# Shaping a nanobody interface with an SprT-like protein

The target was an SprT-like domain-containing protein from Holophagaceae.

Target sequence: MSRCAGLFVIEKDRRGIWRPEIRLSTPLLRRRDWPWPVQVCGCNCRNPEDVVRRILEHELLHYKLWKDGVDWGHTDRFRDLAWAAFSHQSITHGIGTEA

Starting nanobody, numbered sequentially rather than by an antibody scheme: QLQLVESGGGLVQAGGSLRLSCTASGFTQYMGWFRQGPGKEREFVASIDVGDGSTYYADSVKGRFTISRDNAKNTLYLQMNSLKSEDTAVYYCAAVRGVPDDFIDESTMFLYWGKGTRVTVSS

The two are predicted to dock like this:
Amino acid sequence: MSRCAGLFVIEKDRRGIWRPEIRLSTPLLRRRDWPWPVQVCGCNCRNPEDVVRRILEHELLHYKLWKDGVDWGHTDRFRDLAWAAFSHQSITHGIGTEA
Amino acid sequence: QLQLVESGGGLVQAGGSLRLSCTASGFTQYMGWFRQGPGKEREFVASIDVGDGSTYYADSVKGRFTISRDNAKNTLYLQMNSLKSEDTAVYYCAAVRGVPDDFIDESTMFLYWGKGTRVTVSS
Repeated sequence: MSRCAGLFVIEKDRRGIWRPEIRLSTPLLRRRDWPWPVQVCGCNCRNPEDVVRRILEHELLHYKLWKDGVDWGHTDRFRDLAWAAFSHQSITHGIGTEA
Repeated sequence: QLQLVESGGGLVQAGGSLRLSCTASGFTQYMGWFRQGPGKEREFVASIDVGDGSTYYADSVKGRFTISRDNAKNTLYLQMNSLKSEDTAVYYCAAVRGVPDDFIDESTMFLYWGKGTRVTVSS
């Protein structure tokens, strides 16, 4: 299983327009047998839908910051927004990184 | 589009050191090094988050190789120490204008690639 579960990307399309894209790991979307409860983005998850939701929340924060025209990487601003909007306590999802 | 140009490859004795460089022609958010040895599939070596500088390494190179970046020069480096014959490969610089939710260690996550620089480690 790849370590990266989601990725927020910007690229120019054929017409020269910057387009955002959120990519998700297919194995992650299909996985049902997590060792529950599992933490994703520092949040306890109790089912596969929780896992996907937390990853999408993370990617949507990148999108929000990109739309706002500010540094959309893993900055202090990202961390503060993640906490305020979704109660994320970690800026990485942490899947598969249990000590 | 974004262009990546590697340099620094060459012939080196086992136990020696070599530093690879990769200059990007523009903005990137995440970069990495991959390699492909004779008769093998391309494999992950190391990656770095351009924003916060955090790094990730394949187990086979951990402790021997160091990935780093000079943001002012838009240049990625791979310092390779204690080289072994198994490190013989073409080394590829890779980049993406994106931010992962964890470390990138798969080639399919990178959209831009250099043409590679050859490293040969002789005994």

All structures and binding effects described here were predicted by computation, not measured in a laboratory.

## The CDR3 loop and its neighbors

Round 1 applied R97N+V99Y to the starting design, the first template. Binder R97 had paired backbones with target I10 and touched W18, while binder V99 paired with target F8 and lay against H62, W72 and H74. The ranking was essentially unchanged, and the template stayed. Both backbone pairings disappeared, perhaps offset by Y99 resting on target W72 and G73, and binder D105 reaching target R3.

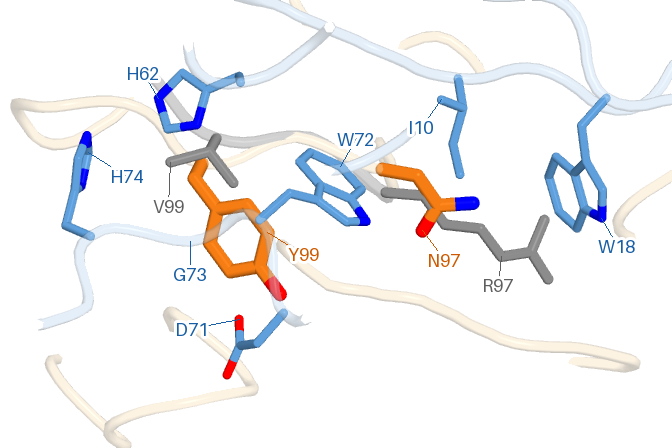
R97N+V99Y near target I10, W18 and W72, with old side chains gray, new ones orange and target residues blue. These views use one predicted model apiece and draw its polar contacts as dashes; the text goes by what most predictions agree on, which may be fewer bonds.

In round 2, P100M+D105W replaced a proline lying on target L7 and an aspartate that grazed target S2 and R3. The pair ranked worse. No reliable binding mode emerged, so contacts could not explain why.

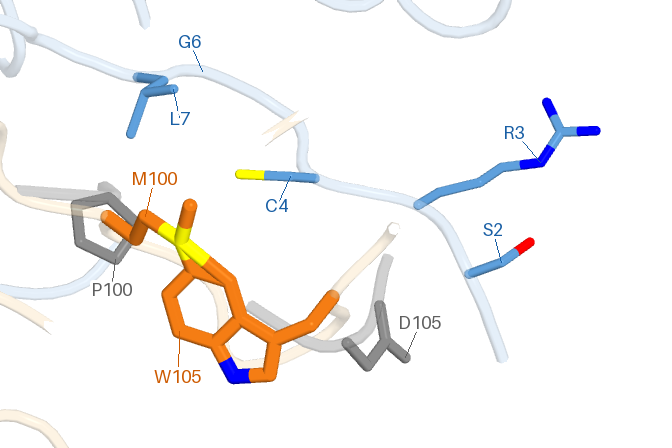
P100M+D105W beside target S2, R3 and L7.

Round 3 tried P100L+I104M, changing the same proline and an isoleucine that skimmed target C4 and L7. This was computed to be unfavorable. The placement was again uncertain; both variants may have missed proline's stiffening of the loop.

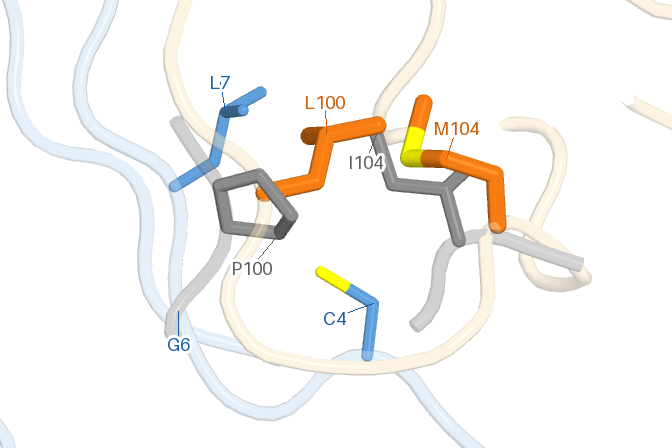
P100L+I104M near target C4, G6 and L7.

Round 4 combined Y56L+D101T+F103Y. Both aromatic residues had leaned on target R3, and binder D101 had hydrogen-bonded to target A5, G6 and H93. The variant ranked worse and gave no dependable structure, leaving the cause unresolved.

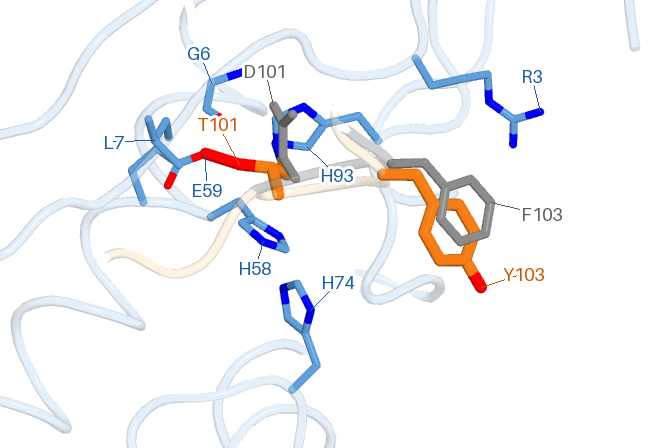
D101T+F103Y with target R3, G6 and H93.

In round 5, G98Y+Y112H altered a glycine lightly touching target L7, F8, V9 and W72, and a tyrosine hydrogen-bonded to target E11. The result was computed to be unfavorable. The complex could not be modelled confidently, though a ring at binder position 98 may have lacked room.

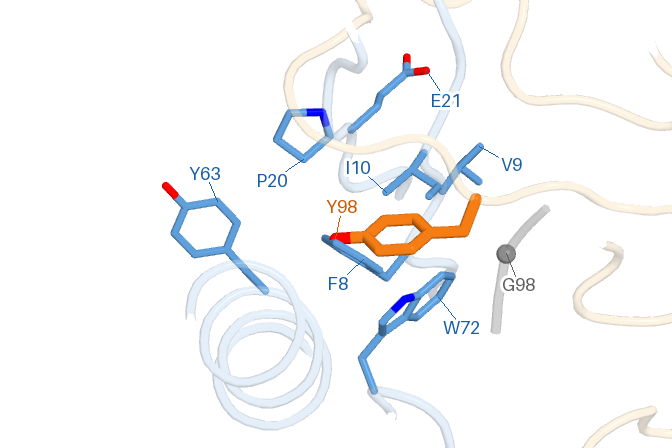
G98Y laid onto the template's pose, near target F8, V9 and W72.

## Around target E11 and the N-terminus

Round 6 introduced R97N+L111S, where the arginine had contacted target I10 and W18, and the leucine had rested against target E11 and R23. It ranked far better and became the template. Binder S111 hydrogen-bonded to both charged residues, and N97 kept the pairing with target I10 while its backbone also bonded to E11. Binder F103 and M109 gained backbone bonds to target C4 and R23, respectively. A small hydroxyl probably suited this charged patch better than leucine, although neither replacement was tested alone.

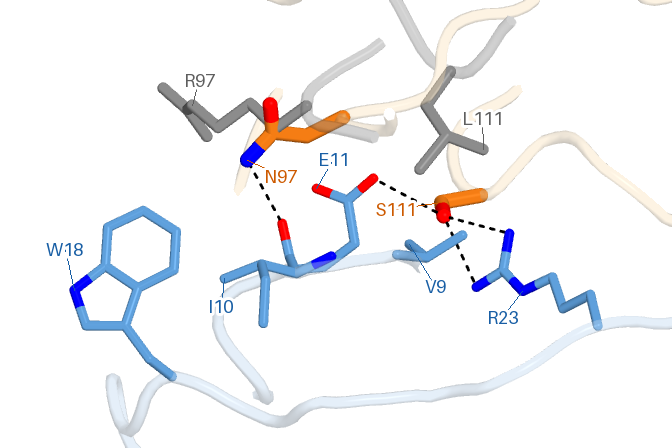
R97N+L111S with target I10, E11, W18 and R23.

Round 7 made D105N+E106D+Y112L. Binder D105 had contacted target S2 and R3, binder E106 had hydrogen-bonded to target S2 and S25, and the tyrosine to target E11. The combination ranked worse. N105 bonded to the target M1 backbone, but D106 scarcely reached the target and L112 made no lasting contact, so lost polar contacts were the likely cost.

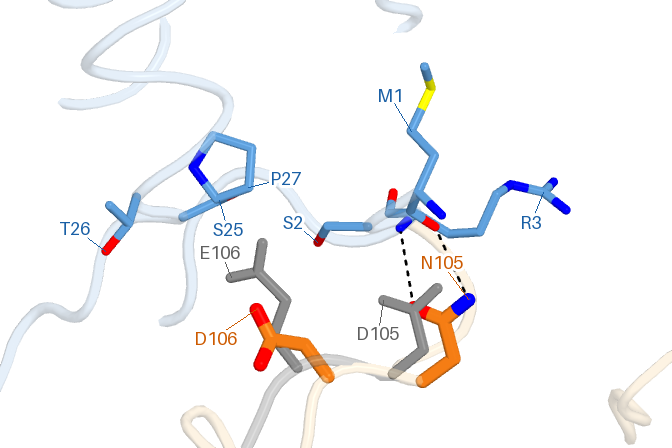
D105N+E106D near target M1, S2, R3 and S25.

Round 8 tested N97R+D105N, at residues touching target I10 and E11, and target S2 and R3, respectively. Computed to be favorable, the pair was carried forward. Binder R97 added a salt bridge to target E11 and packing against W18, while N105 bonded to the backbone of target M1 and R3. Either could have helped, and the result cast suspicion on round 7's other replacements.

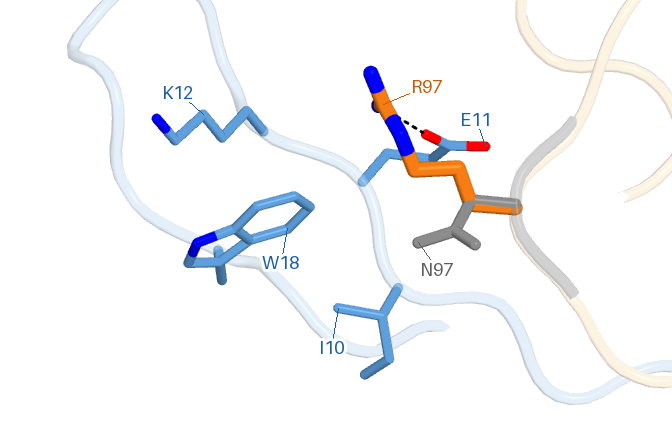
N97R beside target I10, E11 and W18.

In round 9, D102N+N105Y changed an aspartate salt-bridged to target R3 and the asparagine bonded to target M1 and R3. The variant ranked worse. Both new residues touched target R3, Y105 through a hydrogen bond, but the salt bridge and backbone bonds were gone, as was binder E106's bond to target S2. These losses may have added up.

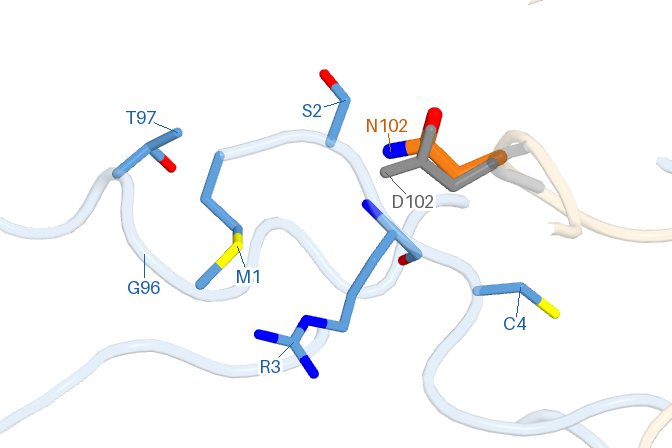
D102N near target S2, R3 and C4.

## Target W72, L7 and H93

Round 10 paired V99W+N105Y; the valine had touched target W72, and the asparagine the target's N-terminus. This was computed to be strongly unfavorable. W99 lay on target W72 and G73, while Y105 met target M1 and R3 without hydrogen bonds. Binder R97 also lost contacts with target E11, suggesting that the added bulk disturbed the loop.

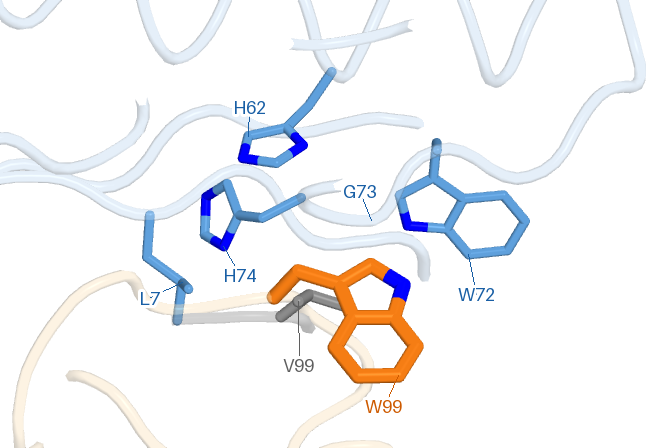
V99W with target H62, W72, G73 and H74.

Round 11 examined N105D+M109V, replacing that same asparagine and a methionine spread across target L7, R23, L24 and S25. It ranked far worse. The binder shifted, D105 bonded to target S2, and V109 only brushed target L7. Since earlier templates had accommodated D105, losing methionine's reach seemed the larger problem.

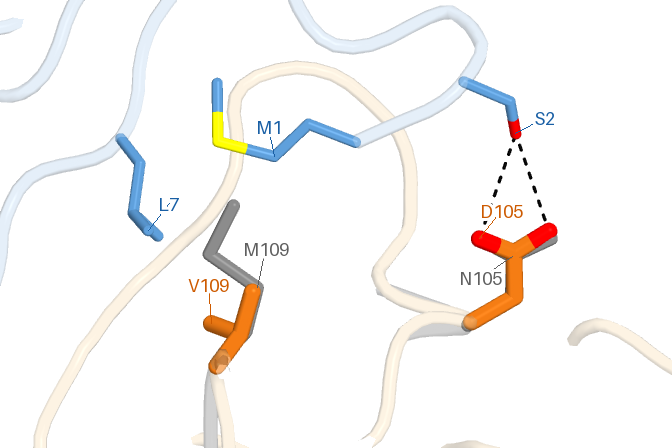
N105D+M109V near target M1, S2 and L7, with the old binder laid onto the new pose.

In round 12, G98N+D101E changed the glycine skirting target L7 to V9 and an aspartate that by then contacted target T92 and H93. The ranking was far worse. No trustworthy pose was available to explain it, though both replacements added size where space may have been tight.

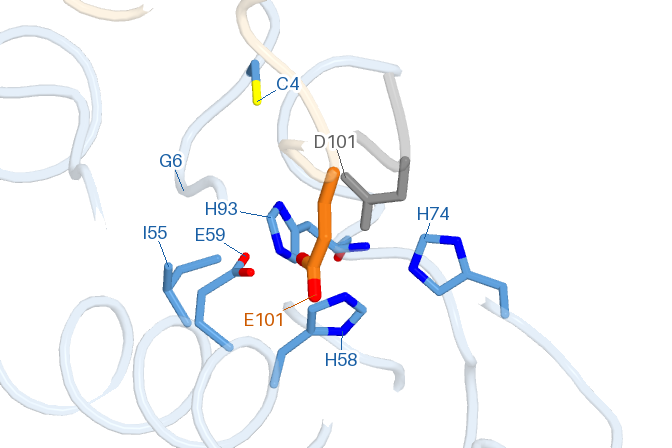
D101E laid onto the template's pose, near target E59, H74 and H93.

## The target's strands and flanking loops

Round 13 applied R97Y+D102G to residues salt-bridged to target E11 and R3, respectively. The variant ranked better and became the template. Both bridges vanished, but Y97 kept the backbone pairing and lay against target I10 and W18. G102 made little contact, while neighboring F103 gained a backbone pairing with target S2. Glycine may have let the loop settle along the target's N-terminus.

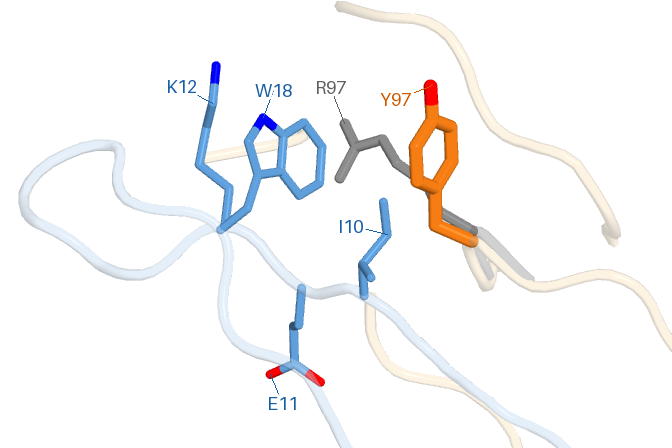
R97Y beside target I10, E11 and W18.

Round 14 combined F103M+I104L+S111A. The phenylalanine had covered target M1 to R3, the isoleucine had grazed target C4 and L7, and the serine had bonded to target E11 and R23. The set was computed to be highly unfavorable. Although L104 packed more closely, M103 retained only its backbone bonds and packing with target M1, and A111 lost both hydrogen bonds. The missing ring and hydroxyl were plausible causes.

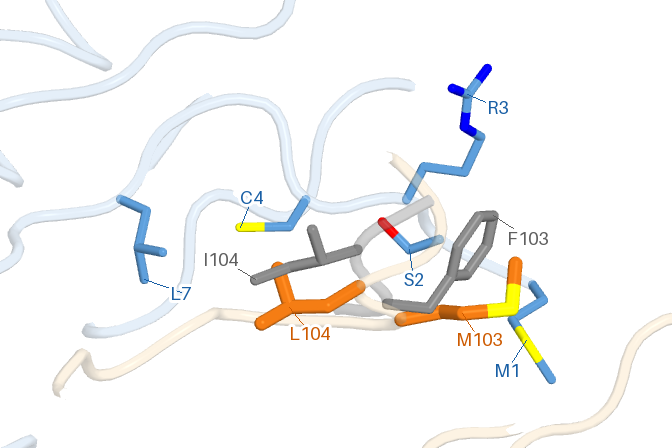
F103M+I104L with target M1 to C4 and L7.

In round 15, V99Y+E106D replaced the valine on target W72 and a glutamate engaging target S25, T26 and P27. It ranked worse. Y99 touched target W72 and G73, but D106 lost the hydrogen bonds. As in round 7, aspartate appeared too short.

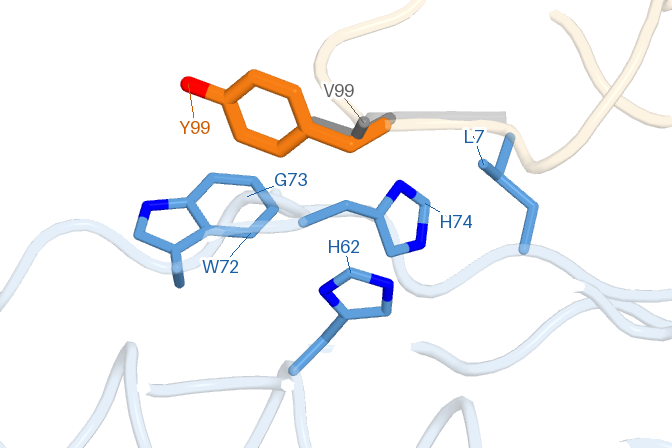
V99Y near target W72, G73 and H74.

Round 16 made Q29R+Y97N+D101S. The CDR1 glutamine had barely reached target W72, the tyrosine had contacted target I10 and W18, and the aspartate target T92 and H93. The combination was computed to be favorable and was kept. R29 settled against target W72, N97 added hydrogen bonds to target I10 and E11, and S101 preserved the aspartate's contacts without its charge. Any of the three might have contributed.

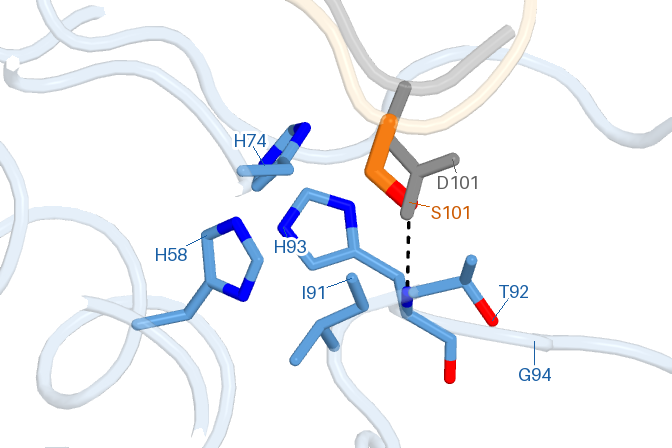
D101S beside target I91, T92 and H93.

## The whole interface

The round 16 design was the best overall and ranked far better than the start, carrying Q29R+R97N+D101S+D102G+D105N+L111S.

Final sequence: QLQLVESGGGLVQAGGSLRLSCTASGFTRYMGWFRQGPGKEREFVASIDVGDGSTYYADSVKGRFTISRDNAKNTLYLQMNSLKSEDTAVYYCAAVNGVPSGFINESTMFSYWGKGTRVTVSS

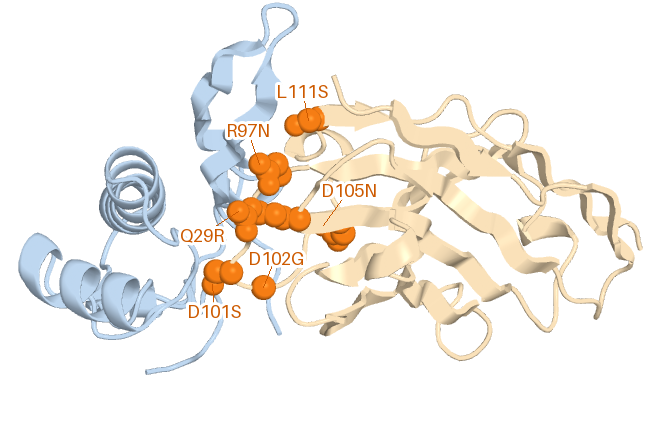
The final complex, with the target pale blue, the binder pale orange and side chains that differ from the start as orange spheres.

The predictions favored a CDR3 that paired backbones with the target: binder position 97 with target I10, and binder F103 with target S2 and C4. Position 97 accepted asparagine, arginine or tyrosine, and the salt bridges from 97 and 102 were dispensable.

Among polar side chains, they favored a small hydroxyl at 111 for target E11 and R23, glutamate's length at 106 for target S25 and T26, asparagine at 105 near target R3, and serine or aspartate at 101 beside target H93. Packing came from F103's ring on the target's N-terminus, the long M109 across target L7 and R23 to S25, Y112 on target E11, and V99 and R29 on target W72.

Variants ranked worse when they enlarged binder G98, replaced P100 or Y112, put an aromatic residue at 105, shortened E106 or M109, or removed the F103 ring and S111 hydroxyl. Because replacements always came in groups, each of these preferences remained an inference.